A glutamate in a loop, facing side chains from two binder helices, is the landmark of this acidic site on a PRC-barrel domain-containing protein from Halobacteria. All structures and binding effects described here are computed, and none is an experimental observation.

Target: MCATFTAEDEGKDVVNDNGDQIGIVTEVDAGTAYVDPDPNVTDTFKSQLGWGDADEEAYPLDENNVKAVTDREIRLKRL

Starting design, an 87-residue helical minibinder: SSPAERAAAMRREYERVKRLLEDYAPWARAAQKRHPELYPLRMRLRQMKIELVRRFKEMSEEEFERAKREVEEYVRRVDREVRRALQ

Predicted structure:
């Protein structure tokens, strides 16, 4: 339902619909989770998430892409 | 002190140590543009932050103190190496 995040979500793995590692939440600021992407994530997949071409260490996660949030992970919808 | 107070204190120290890694990262990134030998130091700063963030909730107090000491020592090394490269 609500995808507003808190500091308790720092350290959660972010996984795609298949369960593959996408990255890890390293910061939450003003309800937005920021993800440090796994090195194996393709530029195509980053683009689908709205993550730009720049090689950044933290990207904002759009809550509209979130399927589920558990204690240890954030699972993304199929893109 | 109570378990809740000790947990809150540990959380505050975690935030401080994480910020320390985050403060040094842009400086190291800027320096490596002219000094590529600094790239491994930047990459380890990033890795230390990831490990800290991933593991913090499951760390004992002793484990966290060890991790904190390792970060503080490494950041001092980064400080020295970046300053040396920029002189």

That glutamate is target E10. Mutations are always in the binder, and each round is compared with the incumbent, the best design so far.

## Round 1: E22R and A25Y

In helix 1, E22 lies near the like-charged target E27, and A25 grazes target E57. Bearing both mutations, the binder is predicted to bind about as strongly, and the incumbent stays. R22 forms a salt bridge with E27 and Y25 packs against E57, but these contacts bring no evident net benefit.

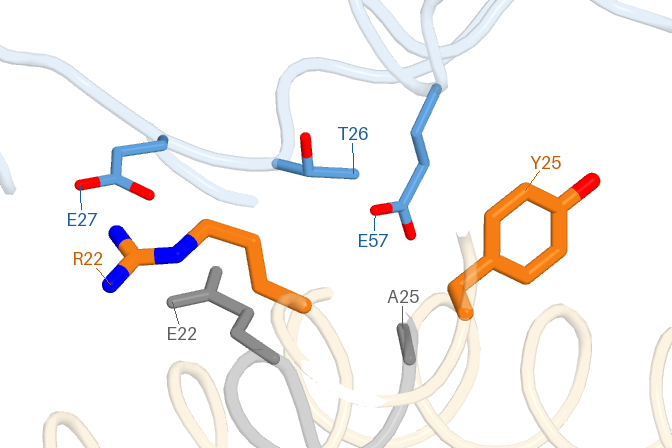
E22R and A25Y near target T26, E27 and E57, with old side chains gray, new ones orange and target residues blue. These views use one predicted model apiece and draw its polar contacts as dashes; the discussion ignores those that don't recur across predictions.

## Round 2: R29E and R46Y

R29 (helix 1) and R46 (helix 2) form salt bridges with target E57 and D36, respectively. The pair of mutations appears highly detrimental to predicted binding. No reliable pose emerges, plausibly because both remove positive charge facing acidic residues.

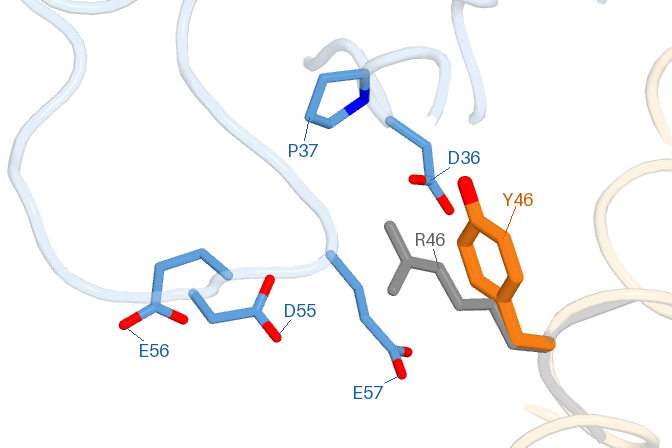
R46Y, overlaid on the earlier pose, near target D36, P37 and D55–E57.

## Round 3: R54W

R54, in helix 2, pairs with target D13 and packs against target I24. In the mutant, predicted binding is sharply diminished. The model cannot place the binder confidently; tryptophan cannot supply the salt bridge and may be too bulky.

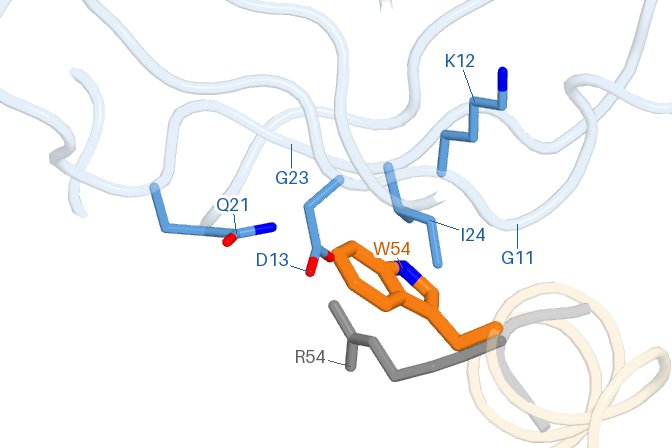
R54W, overlaid on the earlier pose, near target G11, D13 and I24.

## Round 4: R11N

R11, in helix 1, only brushes target A7 and E8. Bearing R11N, the binder is predicted to bind far less strongly. No dependable pose is found, which so light a contact does not readily explain.

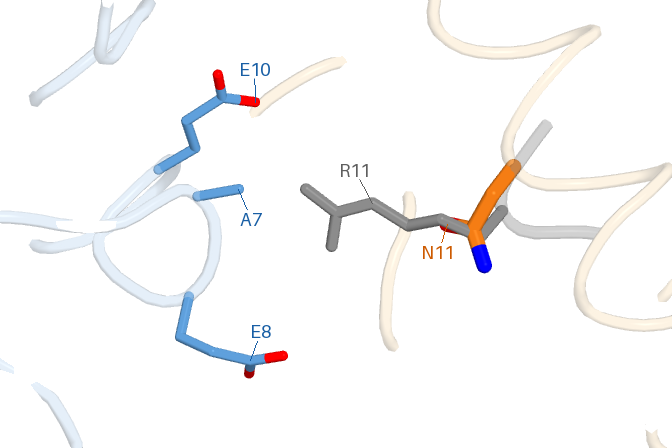
R11N near target A7, E8 and E10.

## Round 5: R11Q

A longer amide now replaces the same arginine beside target A7 and E8. R11Q appears strongly detrimental in the model. The pose is again uncertain, suggesting that added length cannot replace the charge.

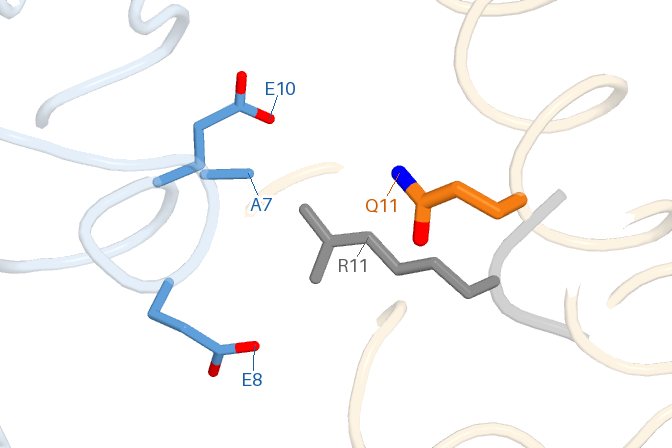
R11Q near target A7, E8 and E10.

## Round 6: R46K and V53T

In helix 2, R46 contacts target D36 and E57, while V53 packs against target E10 and T26. The double mutant shows greatly diminished predicted binding. No convincing complex forms. Lysine keeps the charge and threonine the shape, so arginine's geometry, valine's nonpolar surface or both may matter.

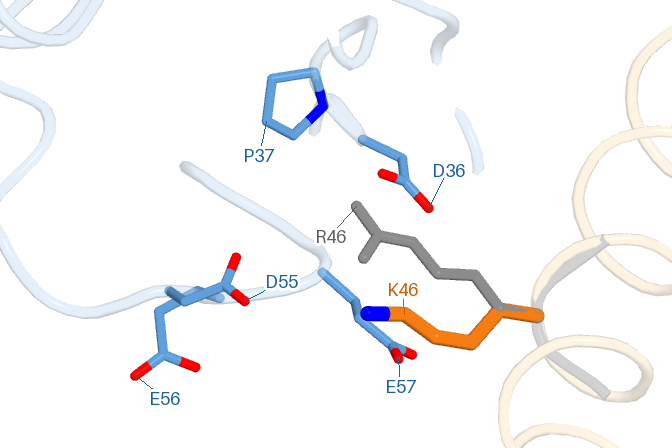
R46K, overlaid on the earlier pose, near target D36, P37 and D55–E57.

## Round 7: K57E

Binder K57, in helix 2, hydrogen-bonds to the backbone of target E8. With K57E, the binder is expected to bind much less strongly. Its placement becomes unreliable, probably because glutamate cannot donate that bond and is repelled by the acidic surroundings.

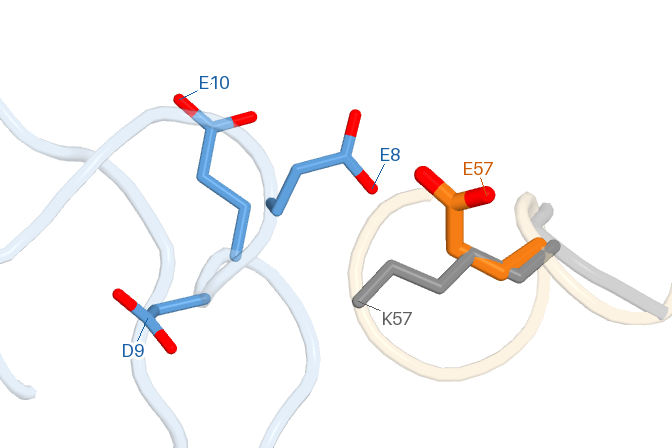
K57E, overlaid on the earlier pose, near target E8, D9 and E10.

## Round 8: R11E

This mutation reverses the charge of R11, at the edge of target A7 and E8. R11E appears severely detrimental to computed binding. As with both amides, no pose is trustworthy, pointing to a need for positive charge here.

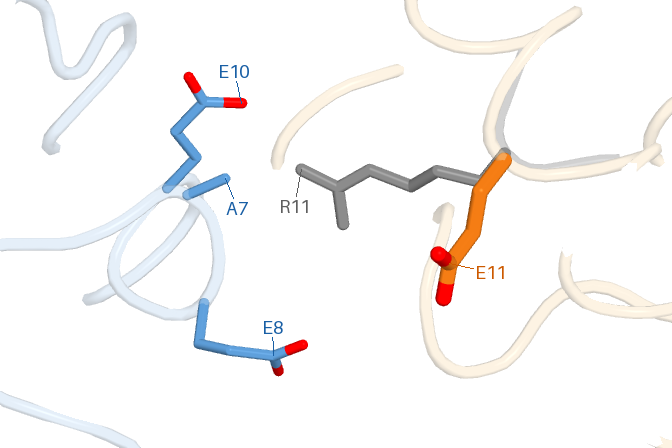
R11E near target A7, E8 and E10.

## Round 9: E22S

Serine replaces the helix 1 glutamate close to target E27. Predicted binding is enhanced, and the mutant becomes the incumbent. S22 scarcely reaches E27, so relief of repulsion is the likely benefit. Arginine should also have relieved it in round 1, but its bulk or the accompanying A25Y may have offset the gain.

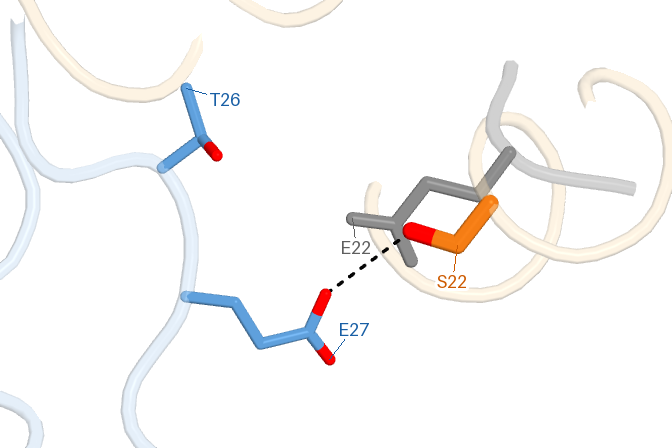
E22S near target T26 and E27.

## Round 10: M10R and A28V

Neither M10 nor A28, both in binder helix 1, has a persistent target contact. Bearing both mutations, the binder is predicted to bind more strongly, and both are carried forward. The new residues also make no lasting contact, while binder K18 regains a backbone hydrogen bond to target T26 and R29 loses its salt bridge. Added positive charge or altered helix packing may help, but neither mutation is tested alone.

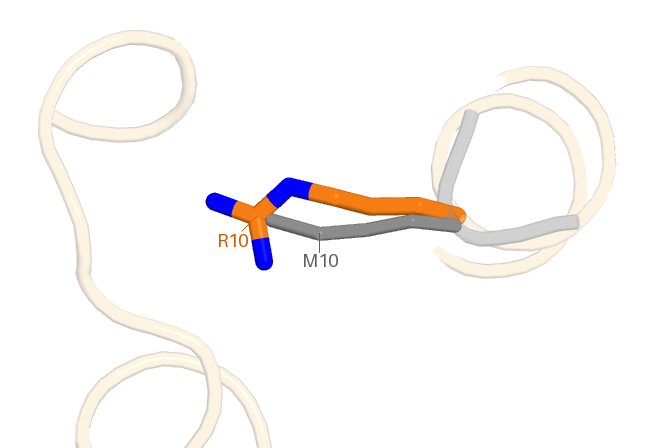
M10R, with no target residue close enough to draw.

## Round 11: A67L

A67, in helix 3, has no steady contact with the target. A67L appears beneficial to predicted binding and joins the incumbent. Leucine also stays off the interface, but binder R29 recovers its salt bridge to target E57, A25 packs on that residue, and K49 packs on target T26. Firmer packing within the binder may position these side chains.

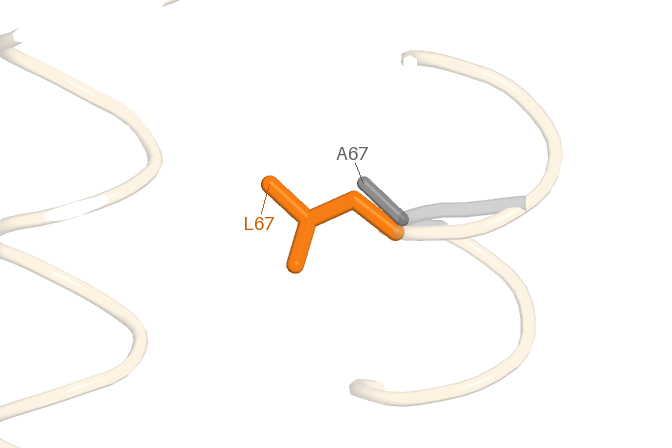
A67L, with no target residue close enough to draw.

## Round 12: R54K

Lysine replaces the helix 2 arginine that engages target D13 and I24. Modelled binding is greatly diminished. K54 keeps both contacts and adds target G11, but binder K18 and K49 lose their salt bridges to target E27. Taken with R54W, this suggests that arginine's particular reach and shape help align the interface.

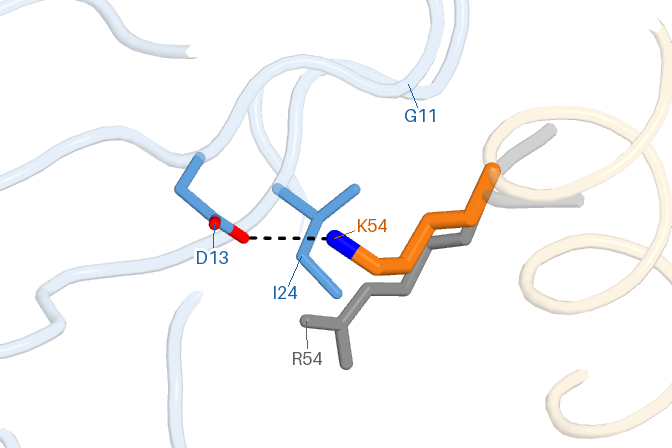
R54K near target G11, D13 and I24.

## Round 13: P26R and R46K

Binder P26 (helix 1) grazes target E57; R46 (helix 2) pairs with target D36 and hydrogen-bonds to the backbone of target P37. With both mutations, the binder is predicted to bind less strongly. R26 finds no steady partner, and K46 keeps D36 but loses the backbone bond. Arginine's broader hydrogen bonding may matter, although losing the proline could contribute.

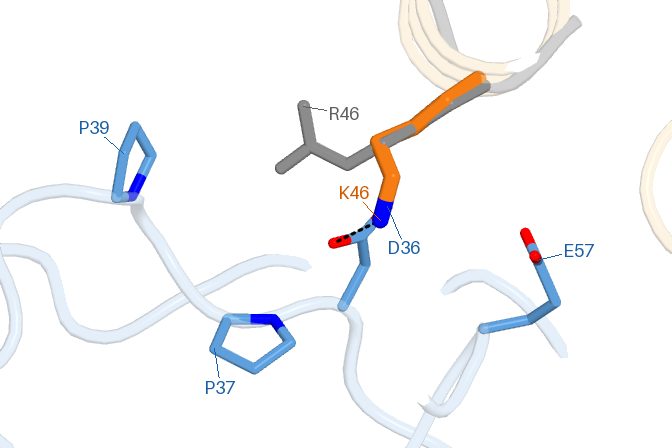
R46K near target D36, P37, P39 and E57.

## Round 14: R19L and K57V

R19 (helix 1) has no lasting target contact, whereas K57 (helix 2) now engages both the backbone and side chain of target E8. The combination appears highly detrimental in the model. Neither new residue holds the target. Losing E8 is the likelier cause, though R19L also removes a positive charge.

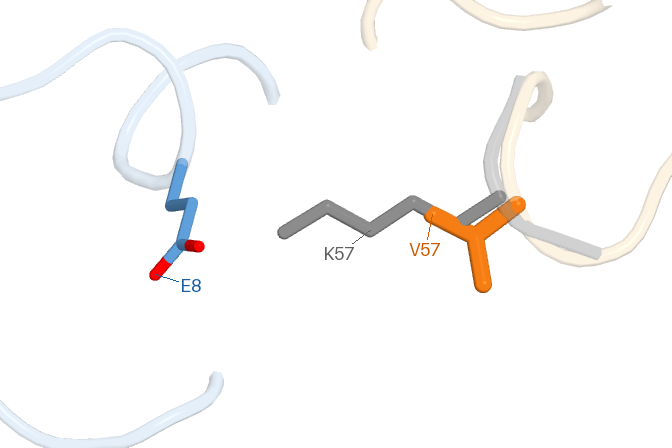
K57V near target E8.

## Round 15: I50T

I50, in helix 2, rests lightly on target I24, T26 and D36. The mutant's predicted binding is markedly diminished. T50 brushes only I24, and binder R42 and K49 lose salt bridges to target E57 and E27. A larger nonpolar side chain may be needed to seat the helix.

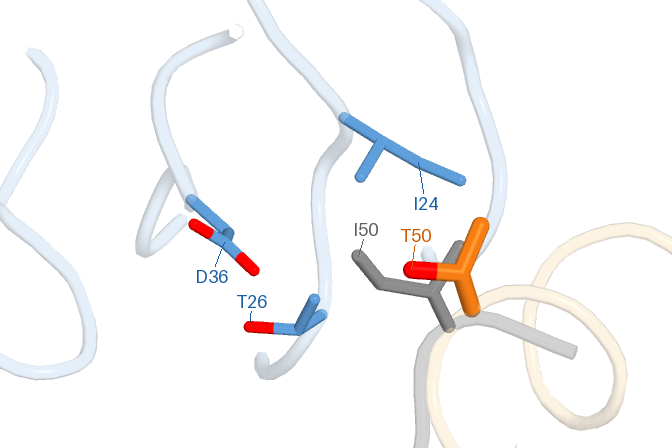
I50T near target I24, T26 and D36.

## Round 16: K18E and R19K

In helix 1, K18 forms salt bridges with target E10 and E27, while R19 has no steady partner. Bearing these mutations, the binder is expected to bind far less strongly. E18 places negative charge beside E10, and K19 remains unengaged. The charge reversal probably dominates, although it is not isolated.

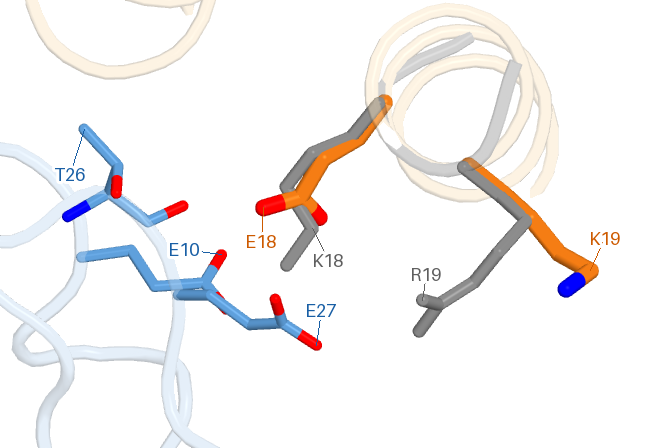
K18E and R19K near target E10, T26 and E27.

## Round 17: R29M

R29, in helix 1, packs on target D55 and pairs with target E56 and E57. R29M appears detrimental to computed binding. Methionine packs along this loop but forms no salt bridges, and binder K49 replaces R42 as a partner of E57. Packing alone seems a poor substitute for charge.

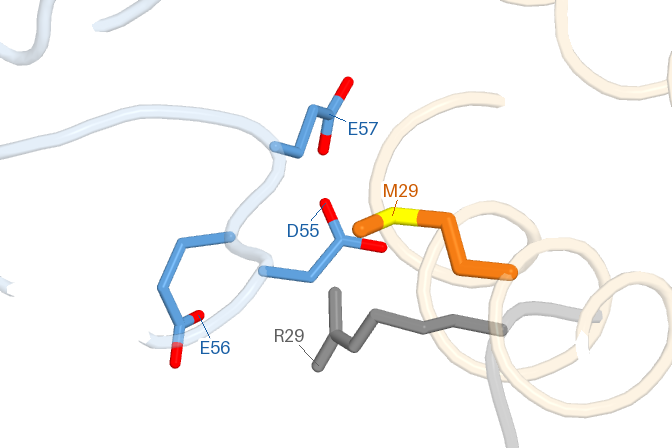
R29M near target D55, E56 and E57.

## Round 18: K57P

Proline replaces the helix 2 lysine that holds target E8. Predicted binding is sharply diminished. P57 makes no stable contact and may distort the helix. Like glutamate and valine, it lacks the positively charged hydrogen-bond donor that E8 seems to require.

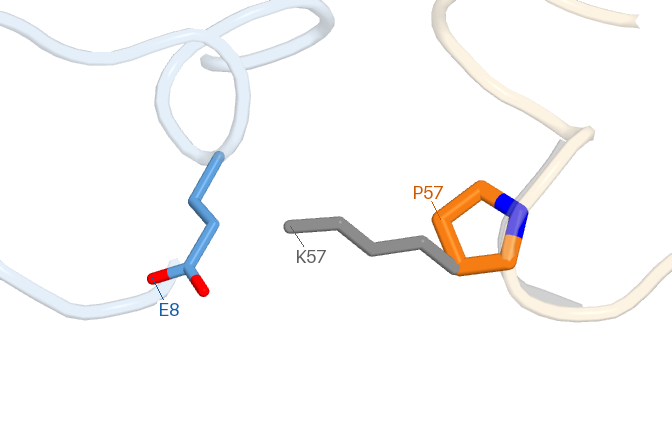
K57P near target E8.

## Round 19: Y14F

Y14, in helix 1, hydrogen-bonds to target E10. Bearing Y14F, the binder is predicted to bind much less strongly. F14 only skims E10, and binder K49 loses its salt bridge to target E27. Since only the hydroxyl is removed, its hydrogen bond is probably an anchor.

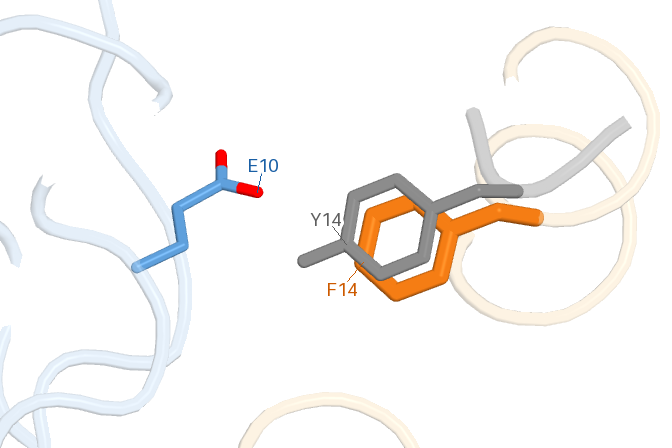
Y14F near target E10.

## Final design

The best design is the round 11 incumbent, carrying M10R, E22S, A28V and A67L. Its modelled interface is confident, and its predicted binding is far better than that of the starting design.

Final sequence: SSPAERAAARRREYERVKRLLSDYAPWVRAAQKRHPELYPLRMRLRQMKIELVRRFKEMSEEEFERLKREVEEYVRRVDREVRRALQ

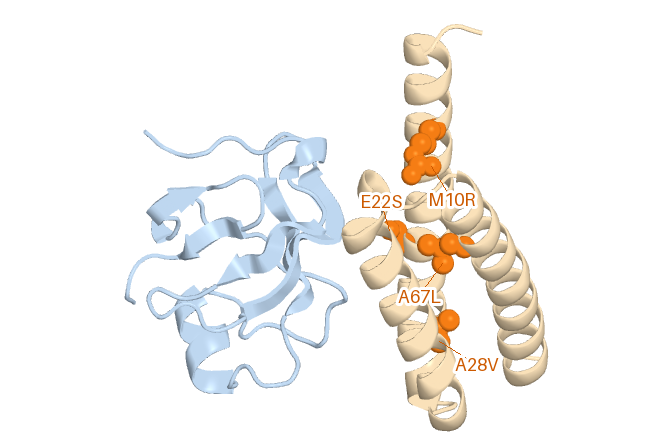
The final complex, with the target pale blue, the binder pale orange and mutated side chains as orange spheres.

## What the target wants

The predictions favor positive side chains facing the target's acids. Binder R11 and K57 engage target E8, K18 spans target E10 and E27, R54 meets target D13, R46 holds target D36, and R29 and R42 cover the target's D55–E57 loop. Arginine is preferred to lysine at binder position 54, and possibly at 46.

The model also favors the Y14 hydroxyl at target E10, nonpolar I50 over target I24 and T26, and a small neutral residue at binder position 22. Leucine at binder position 67 appears to help indirectly. The changes to avoid are placing acids opposite the site, removing its positive partners, and assuming that a conservative mutation or a lightly contacting position is safe.